# Reading a nanobody interface on a bacterial PIN domain

The target is a bacterial PIN domain-containing protein, and the binder is a 123-residue nanobody.

Target sequence: MAFLLDSNIIIYSYSSEYEYLRALIVDESCIVSEISRVEVLGYHKLKKEEEKYVKDVFKYAPIIVPDEDVFDRAIEIRKKYNLKLGDSLIAATASVHDLEIYTRNLGDFERVIGLKCFNPIH

Starting nanobody: EVQLVESGGGLVQPGGSLTLSCAASGFTFSLYQMAWYRQAPGKKRELVAGINRYGILEYMDSVKGRFTISRDNAKNSVYLQMNSLRAEDTAVYYCATIQSRDYYSRSRSDILWGQGTLVTVSS

Folding the sequences together gives this model.
């Protein structure tokens, strides 16, 4: 089953503590979003070494470019469930594309009715 | 063990009404979202209506204004009131919940299904 990585899972996969997450990134079923590319690479405190690693992830992983259907669903999700902008867009991407979300933040995503989530950490 | 038992399906004329019920057991009902899905022959199973632990509701567009989901936490039950039924509402209706389960010190959401109840709308 295809799965969508939340931005934080991508970040954590850089660290030695969570190195086991790198197996997810190379998995054939792994998908990332352009939303995550903006959130991660656009972070003003991103370290040079992290940036190099993350650029490689987004270079090689299959990536979804959000379309009008994703944005329309994100508007609904944000209004209805009071999620932050980034989380709303990730949840909408998963909803529209029938993907499971891999995230540390199960609490926020579990509010969205019908959304499947997995916390791969710990 | 989680169990979901649907009831209330049947044959109804167009414009008629039915109430579906789902009795739940084996988990703390009030903490989990409940939903109704349906599957028509040759079609994918689709979300019809849902209610999460906070009382937030979802409806598919084609049933808005006609169907009402509700839950009774005291009776561990979820209901779907279906009014103004149409031929395209004919399907097997499934009660569902999404549960977070521990899996080797990790957590995964999984959809748990009832066995379904058939609704047929025919003139």
């Amino acid at each position: 089953m295809a799965f969508l990585l939340d931005s934080n899972i991508i970040i954590y996969s850089y660290s030695s503590e969570y190195e086991y997450l790198r197996a997810l990134i190379v998995d054939e079923s792994c998908i990332v979003s352009e939303i995550s590319r903006v959130e991660v690479l656009g972070y003003h405190k991103l370290k040079k070494e992290e940036e190099k690693y993350v650029k490689d992830v987004f270079k090689y992983a299959p990536i979804i470019v959000p379309d009008e259907d994703v944005f329309d669903r994100a508007i609904e999700i944000r209004k209805k469930y009071n999620l932050k902008l980034g989380d709303s867009l990730i949840a909408a991407t998963a909803s529209v594309h029938d993907l499971e979300i891999y995230t540390r933040n199960l609490g926020d995503f579990e509010r969205v009715i019908g959304l499947k989530c997995f916390n791969p950490i710990h | 063990e989680v169990q979901l038992v649907e009831s209330g399906g049947g044959l109804v004329q167009p414009g008629g009404s039915l109430t579906l019920s789902c009795a739940a057991s084996g988990f703390t009902f009030s903490l989990y979202q409940m939903a109704w899905y349906r599957q028509a022959p040759g079609k994918k199973r689709e979300l019809v209506a849902g209610i999460n632990r906070y009382g937030i509701l979802e409806y598919m567009d084609s049933v808005k204004g006609r169907f009402t989901i509700s839950r009774d936490n005291a009776k561990n039950s979820v209901y779907l009131q279906m009014n103004s039924l149409r031929a395209e509402d004919t399907a097997v209706y499934y009660c569902a919940t999404i549960q977070s389960r521990d899996y080797y010190s990790r957590s995964r959401s999984d959809i748990l299904w009832g066995q379904g109840t058939l609704v047929t709308v025919s003139s």

The site lies mostly toward the target's C-terminus. Helices supply Arg73, Lys80, Tyr81, Glu110 and Arg111, and a loop from Val112 to Leu115 leads into a short strand and the tail of the chain. Numbering is sequential along each chain and follows no antibody scheme.

Initially, the nanobody's CDR1 and CDR2 loops gather around target Ile113, while CDR3 follows the strand and tail. All complexes here are models, and all binding outcomes are predicted from them rather than measured. Each mutant is compared with the parent sequence, the best design up to that point.

## G50F/R106T

Combining G50F in CDR2 with R106T in CDR3 is strongly disfavored by the calculation. Binder Gly50 grazes target Ile113, and binder Arg106 rests against target Phe118 and Pro120. The mutant cannot be placed reliably. A phenyl ring may crowd the interface, or threonine may be too short, but the effects cannot be separated.

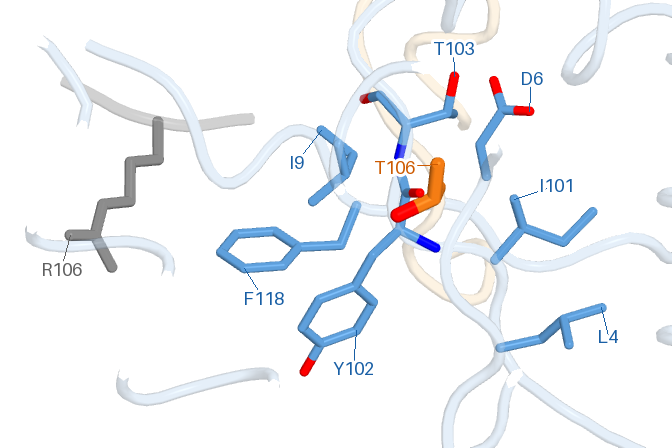
R106T laid onto the earlier pose near target Tyr102 and Phe118, with the old side chain gray, the new one orange and target residues blue. Only one of the repeated predictions is pictured each time, with dashes for its possible hydrogen bonds; some don't hold up in repeat predictions, and the text doesn't count them.

## Y54F

Y54F in CDR2 ranks better and enters the parent sequence. Either ring lies against target Arg111, but the nanobody shifts when the hydroxyl goes. Binder Arg101 gains a salt bridge to target Glu100 and contact with Phe118, while binder Ser100 settles against target Glu110. Binder Arg106 leaves target Phe118 and Pro120, and binder Glu58 loses its salt bridge to target Lys80. The benefit may therefore arise away from the mutation itself.

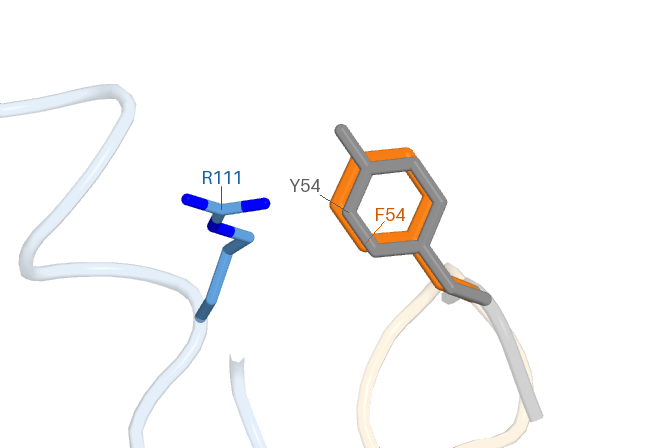
Y54F beside target Arg111.

## R101V

R101V in CDR3 is predicted to be deleterious. Valine keeps the contact with target Phe118 and the backbone hydrogen bond to Asn119, but loses the Glu100 salt bridge and the backbone bond to Cys117. Nonpolar contact apparently replaces only part of what arginine provides.

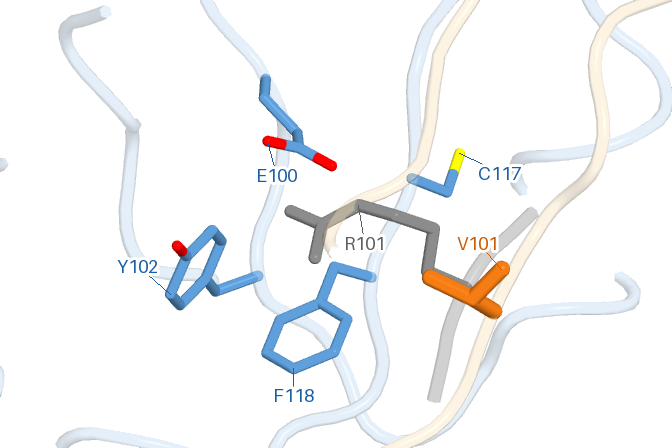
R101V with target Glu100, Tyr102, Cys117 and Phe118.

## L57I/D102P

The calculation favors L57I in CDR2 together with D102P in CDR3, and both are carried forward. Binder residue 57 keeps its backbone hydrogen bond to target Lys80. Proline, like aspartate, only brushes target Phe118 and Asn119, and now Leu106 too.

Elsewhere, binder Gln33 gains hydrogen bonds to the backbone of target Glu110 and Val112, binder Tyr103 meets target Ile121, and binder Tyr104 leaves target His122. Proline restricts the backbone and might steady CDR3, but neither mutation is tested alone.

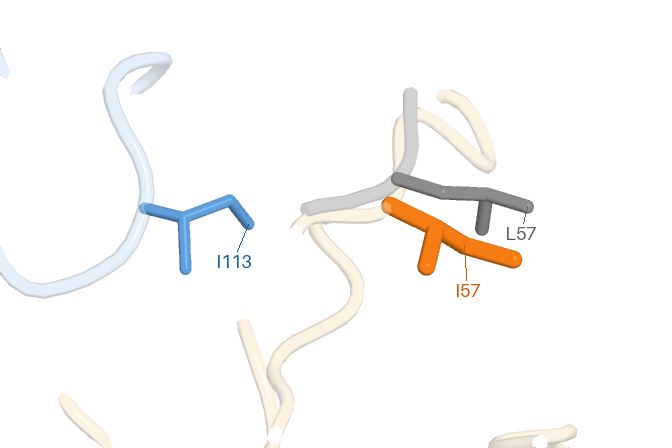
L57I near target Ile113.

## Q33E/F54Y

Pairing Q33E in CDR1 with the reversion F54Y ranks far worse, and no dependable complex emerges. Binder Gln33 hydrogen-bonds to the backbone of target Glu110, Val112 and Gly114. Glutamate has a similar shape but cannot donate hydrogen bonds to carbonyl oxygens. That is a plausible cause, although restoring tyrosine beside target Arg111 also undoes an earlier gain.

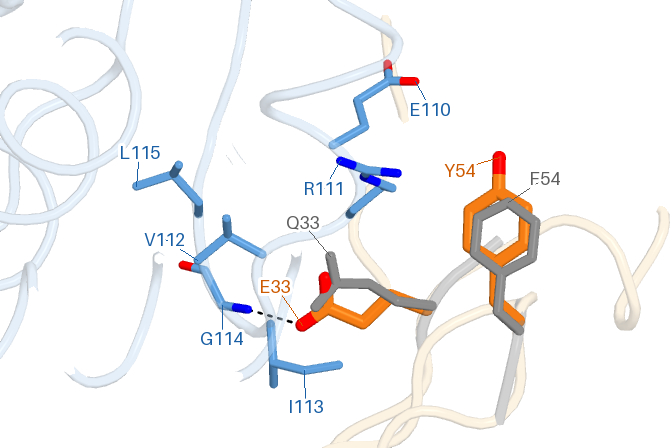
Q33E/F54Y with the target segment from Glu110 to Leu115.

## N52I

N52I in CDR2 is predicted to be strongly deleterious. Binder Asn52 hydrogen-bonds to the backbone of target Arg111 while touching Ile113. With isoleucine, the model finds no convincing placement, suggesting that a branched hydrocarbon cannot stand in for this compact amide.

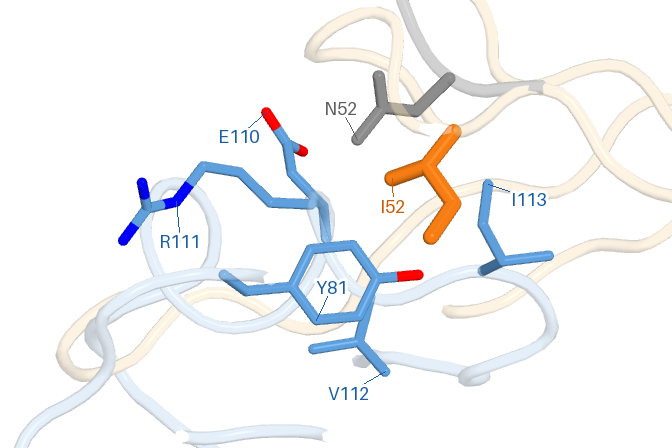
N52I laid onto the earlier pose near target Tyr81, Arg111 and Ile113.

## Q33I

Q33I in CDR1 also ranks far worse, leaving the binding mode uncertain. Isoleucine might seem a good neighbor for target Ile113, but its side chain cannot reproduce glutamine's hydrogen bonds to the surrounding backbone. This single mutation points to their importance more directly than Q33E/F54Y does.

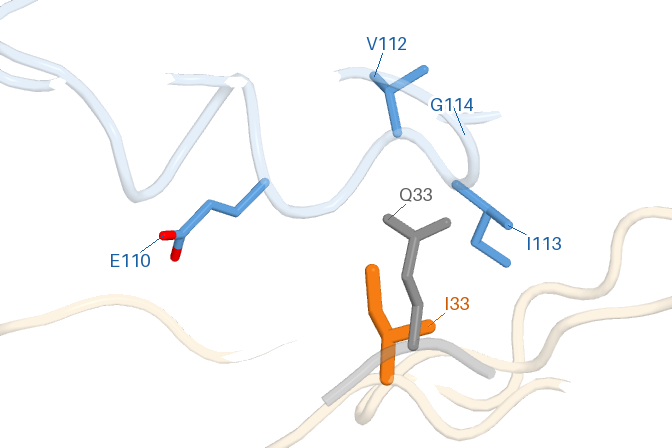
Q33I with target Glu110, Val112, Ile113 and Gly114.

## F54E

F54E in CDR2 is predicted to be beneficial and joins the parent sequence. Glutamate still lies against target Arg111 and adds a salt bridge to it. Its methylene groups can preserve some packing while its carboxylate meets the positive charge, which probably makes it a better partner than either aromatic ring.

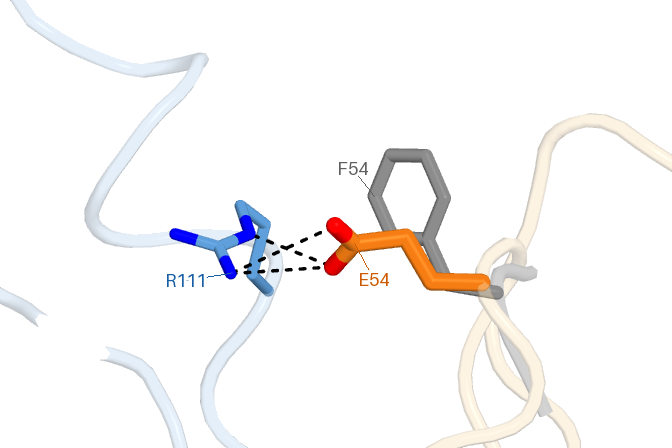
F54E beside target Arg111.

## Y104E

The calculation strongly disfavors Y104E in CDR3. Neither side chain has a lasting target contact, yet the pose moves. Binder Gln33 loses its hydrogen bond to target Val112 and its contact with Ile113, and binder Ser100 leaves target Leu106. New CDR3 contacts with target Phe118 and Pro120 do not compensate. Tyrosine may help shape the loop that positions the nanobody.

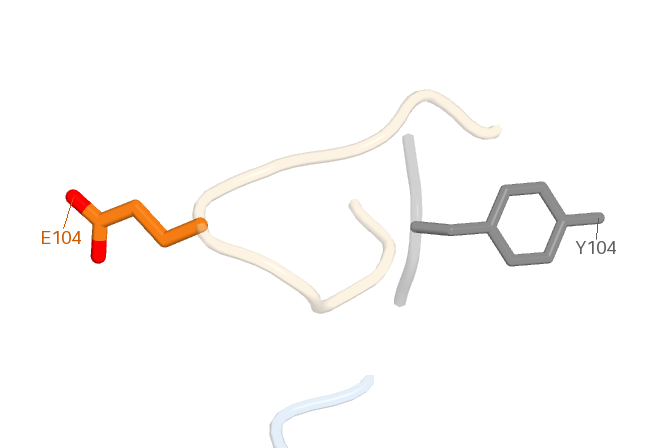
Y104E, with the old binder laid onto the new pose and no target residue close enough to draw.

## Y32N

Y32N in CDR1 ranks worse. Neither residue steadily engages the target, but binder Asp110 loses a hydrogen bond to the backbone of target Cys117. The ring may support neighboring loops, though the contacts do not establish how.

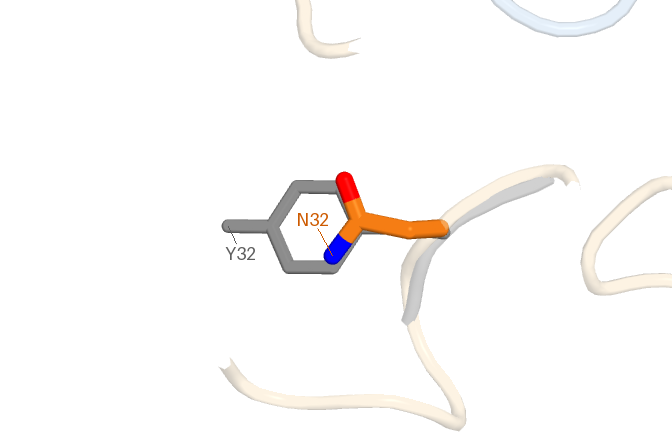
Y32N, with no target residue close enough to draw.

## R101I

R101I in CDR3 is predicted to be strongly deleterious. Like valine, isoleucine retains target Phe118 and Asn119 as partners but gives up the Glu100 salt bridge and Cys117 backbone bond. Binder Tyr103 also leaves target Ile121, and binder Asp110 leaves target Lys116. These wider losses may explain the larger penalty, despite relief of a like-charge approach between binder Asp110 and target Glu100.

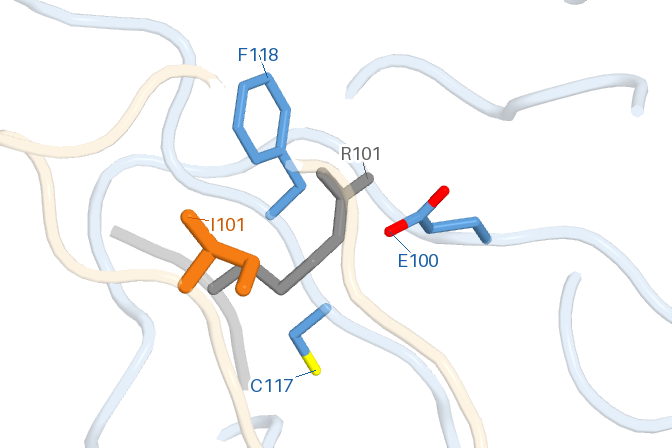
R101I with target Glu100, Cys117 and Phe118.

## I56Q

I56Q in CDR2 is predicted to be about neutral, so the parent sequence keeps isoleucine. Glutamine stays against target Tyr81 and exchanges packing with Lys80 for a hydrogen bond to its backbone. Meanwhile, binder Glu54 loses its salt bridge, binder Gln33 its bond to target Val112, and binder Asn52 its contact with target Ile113. Gains and losses appear to cancel.

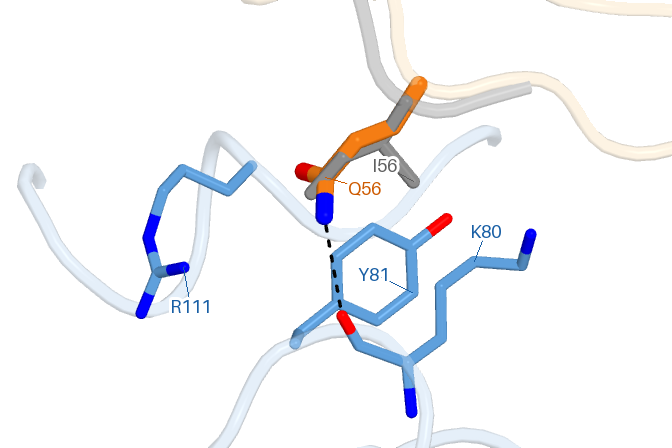
I56Q with target Lys80, Tyr81 and Arg111.

## R101S

R101S in CDR3 ranks far worse. Serine only skims target Leu106, Phe118 and Asn119, without arginine's salt bridge or backbone bonds, and binder Tyr103 and Asp110 again lose packing. Backbone bonds can thus depend on the side chain, perhaps because it holds the loop in register.

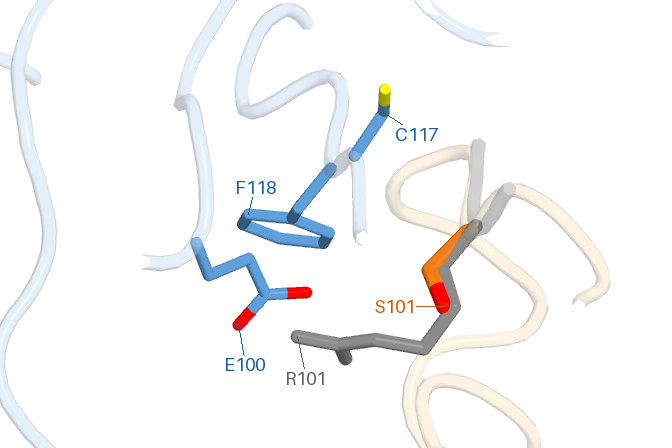
R101S with target Glu100, Cys117 and Phe118.

## I98T

I98T in CDR3 is heavily disfavored by the calculation, and the mutant has no trustworthy pose. Binder Ile98 sits against target Gly114. Because glycine leaves the target backbone exposed, a substantial nonpolar group may be needed to cover it, and threonine is smaller and more polar.

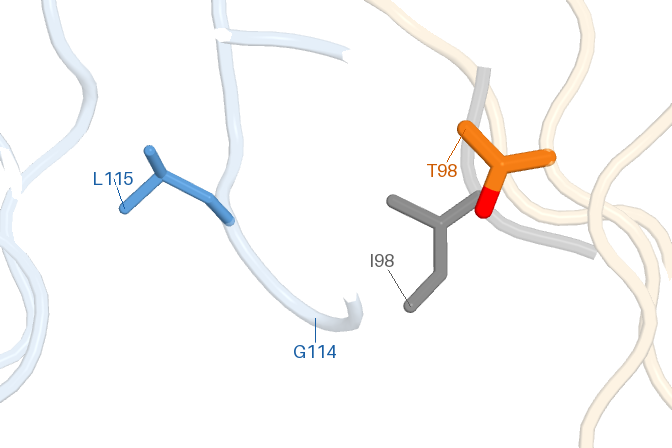
I98T beside target Gly114 and Leu115.

## G50L

G50L in CDR2 ranks far worse. Glycine lightly touches target Ile113, whereas the leucine mutant cannot be docked with confidence. As with G50F/R106T, crowding is a likely explanation, and here the change at position 50 is isolated.

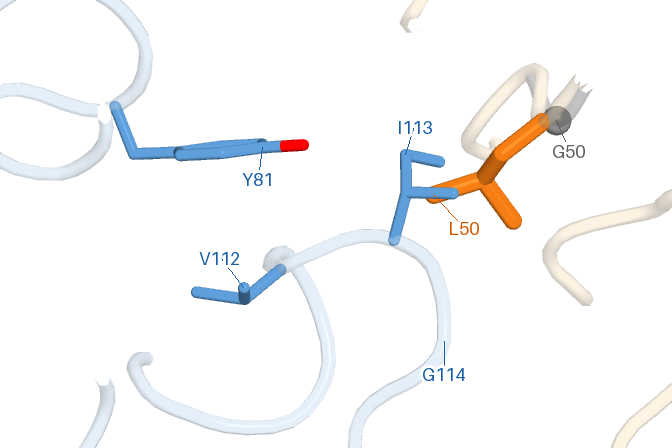
G50L laid onto the earlier pose near target Tyr81, Val112, Ile113 and Gly114.

## Y32N/S107G

Y32N in CDR1 with S107G in CDR3 is disfavored by the calculation. Neither position holds a persistent target contact before or after. Binder Asp110 loses its interactions with target Lys116 and Cys117, while new contacts, including binder Ile98 with target Lys116, bring no net gain. Y32N alone also ranks worse, so S107G offers no evident rescue.

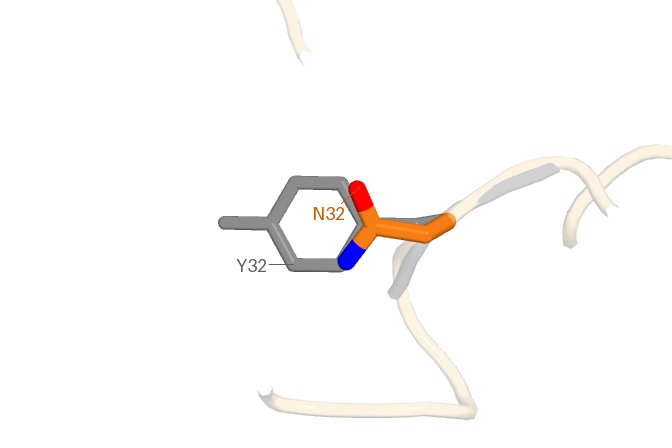
Y32N in the double mutant, with no target residue close enough to draw.

## Q33R

Q33R in CDR1 is predicted to be deleterious. Arginine keeps contact with target Ile113 and hydrogen-bonds to the backbone of Glu110 and Val112, with Leu115 replacing Gly114. However, binder Ile98 leaves target Gly114, and binder Ile111 leaves target Lys116. Arginine's donors may preserve the pose while its length displaces neighboring packing.

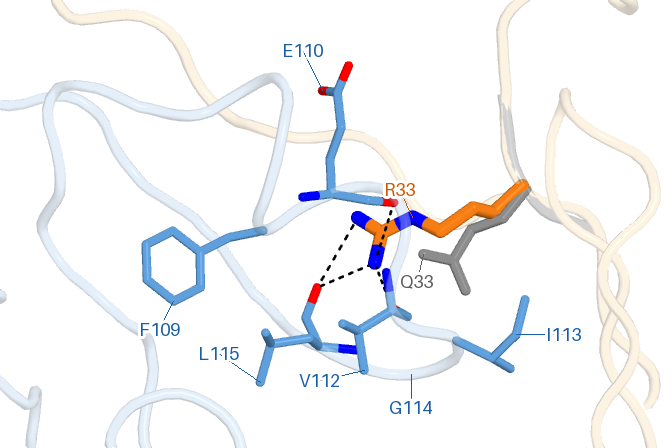
Q33R with target Glu110, Val112, Ile113, Gly114 and Leu115.

## Y54E/L57I/D102P

The best design overall carries Y54E/L57I/D102P, with position 54 reached through phenylalanine. It ranks far better than the starting nanobody, and its interface is predicted with confidence.

Final sequence: EVQLVESGGGLVQPGGSLTLSCAASGFTFSLYQMAWYRQAPGKKRELVAGINREGIIEYMDSVKGRFTISRDNAKNSVYLQMNSLRAEDTAVYYCATIQSRPYYSRSRSDILWGQGTLVTVSS

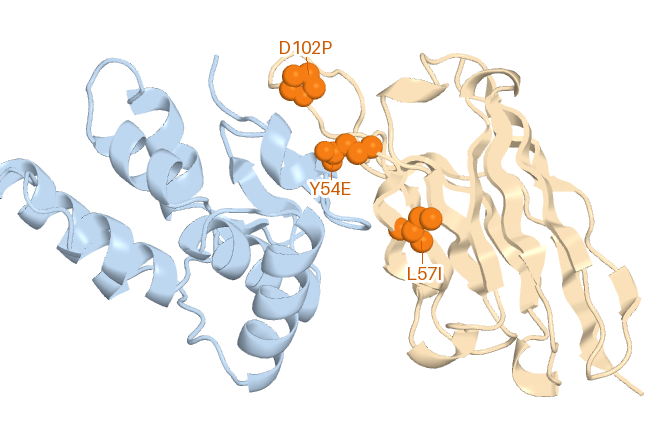
The final complex, with the target pale blue, the binder pale orange and the Y54E/L57I/D102P side chains as orange spheres.

## What this target wants from a binder

The predictions favor a close fit around target Ile113 and its neighboring backbone. On the binder, this means amides at Gln33 and Asn52, nonpolar bulk at Ile98, and glycine at position 50.

They also favor complementary charges around that center: binder Glu54 with target Arg111, binder Glu58 with target Arg73, and binder Arg101 with target Glu100, although Glu58 is never varied. Arg101 additionally pairs with the target backbone at Cys117 and Asn119. Binder Ile57 and Pro102 are favored as a pair, and position 56 accepts isoleucine or glutamine against target Tyr81.

The calculations argue against bulk at binder position 50, replacing the amides at 33 and 52, threonine at 98, and short uncharged residues at 101. They also favor keeping binder Tyr32 and Tyr104, which appear to support the interface without steadily touching the target.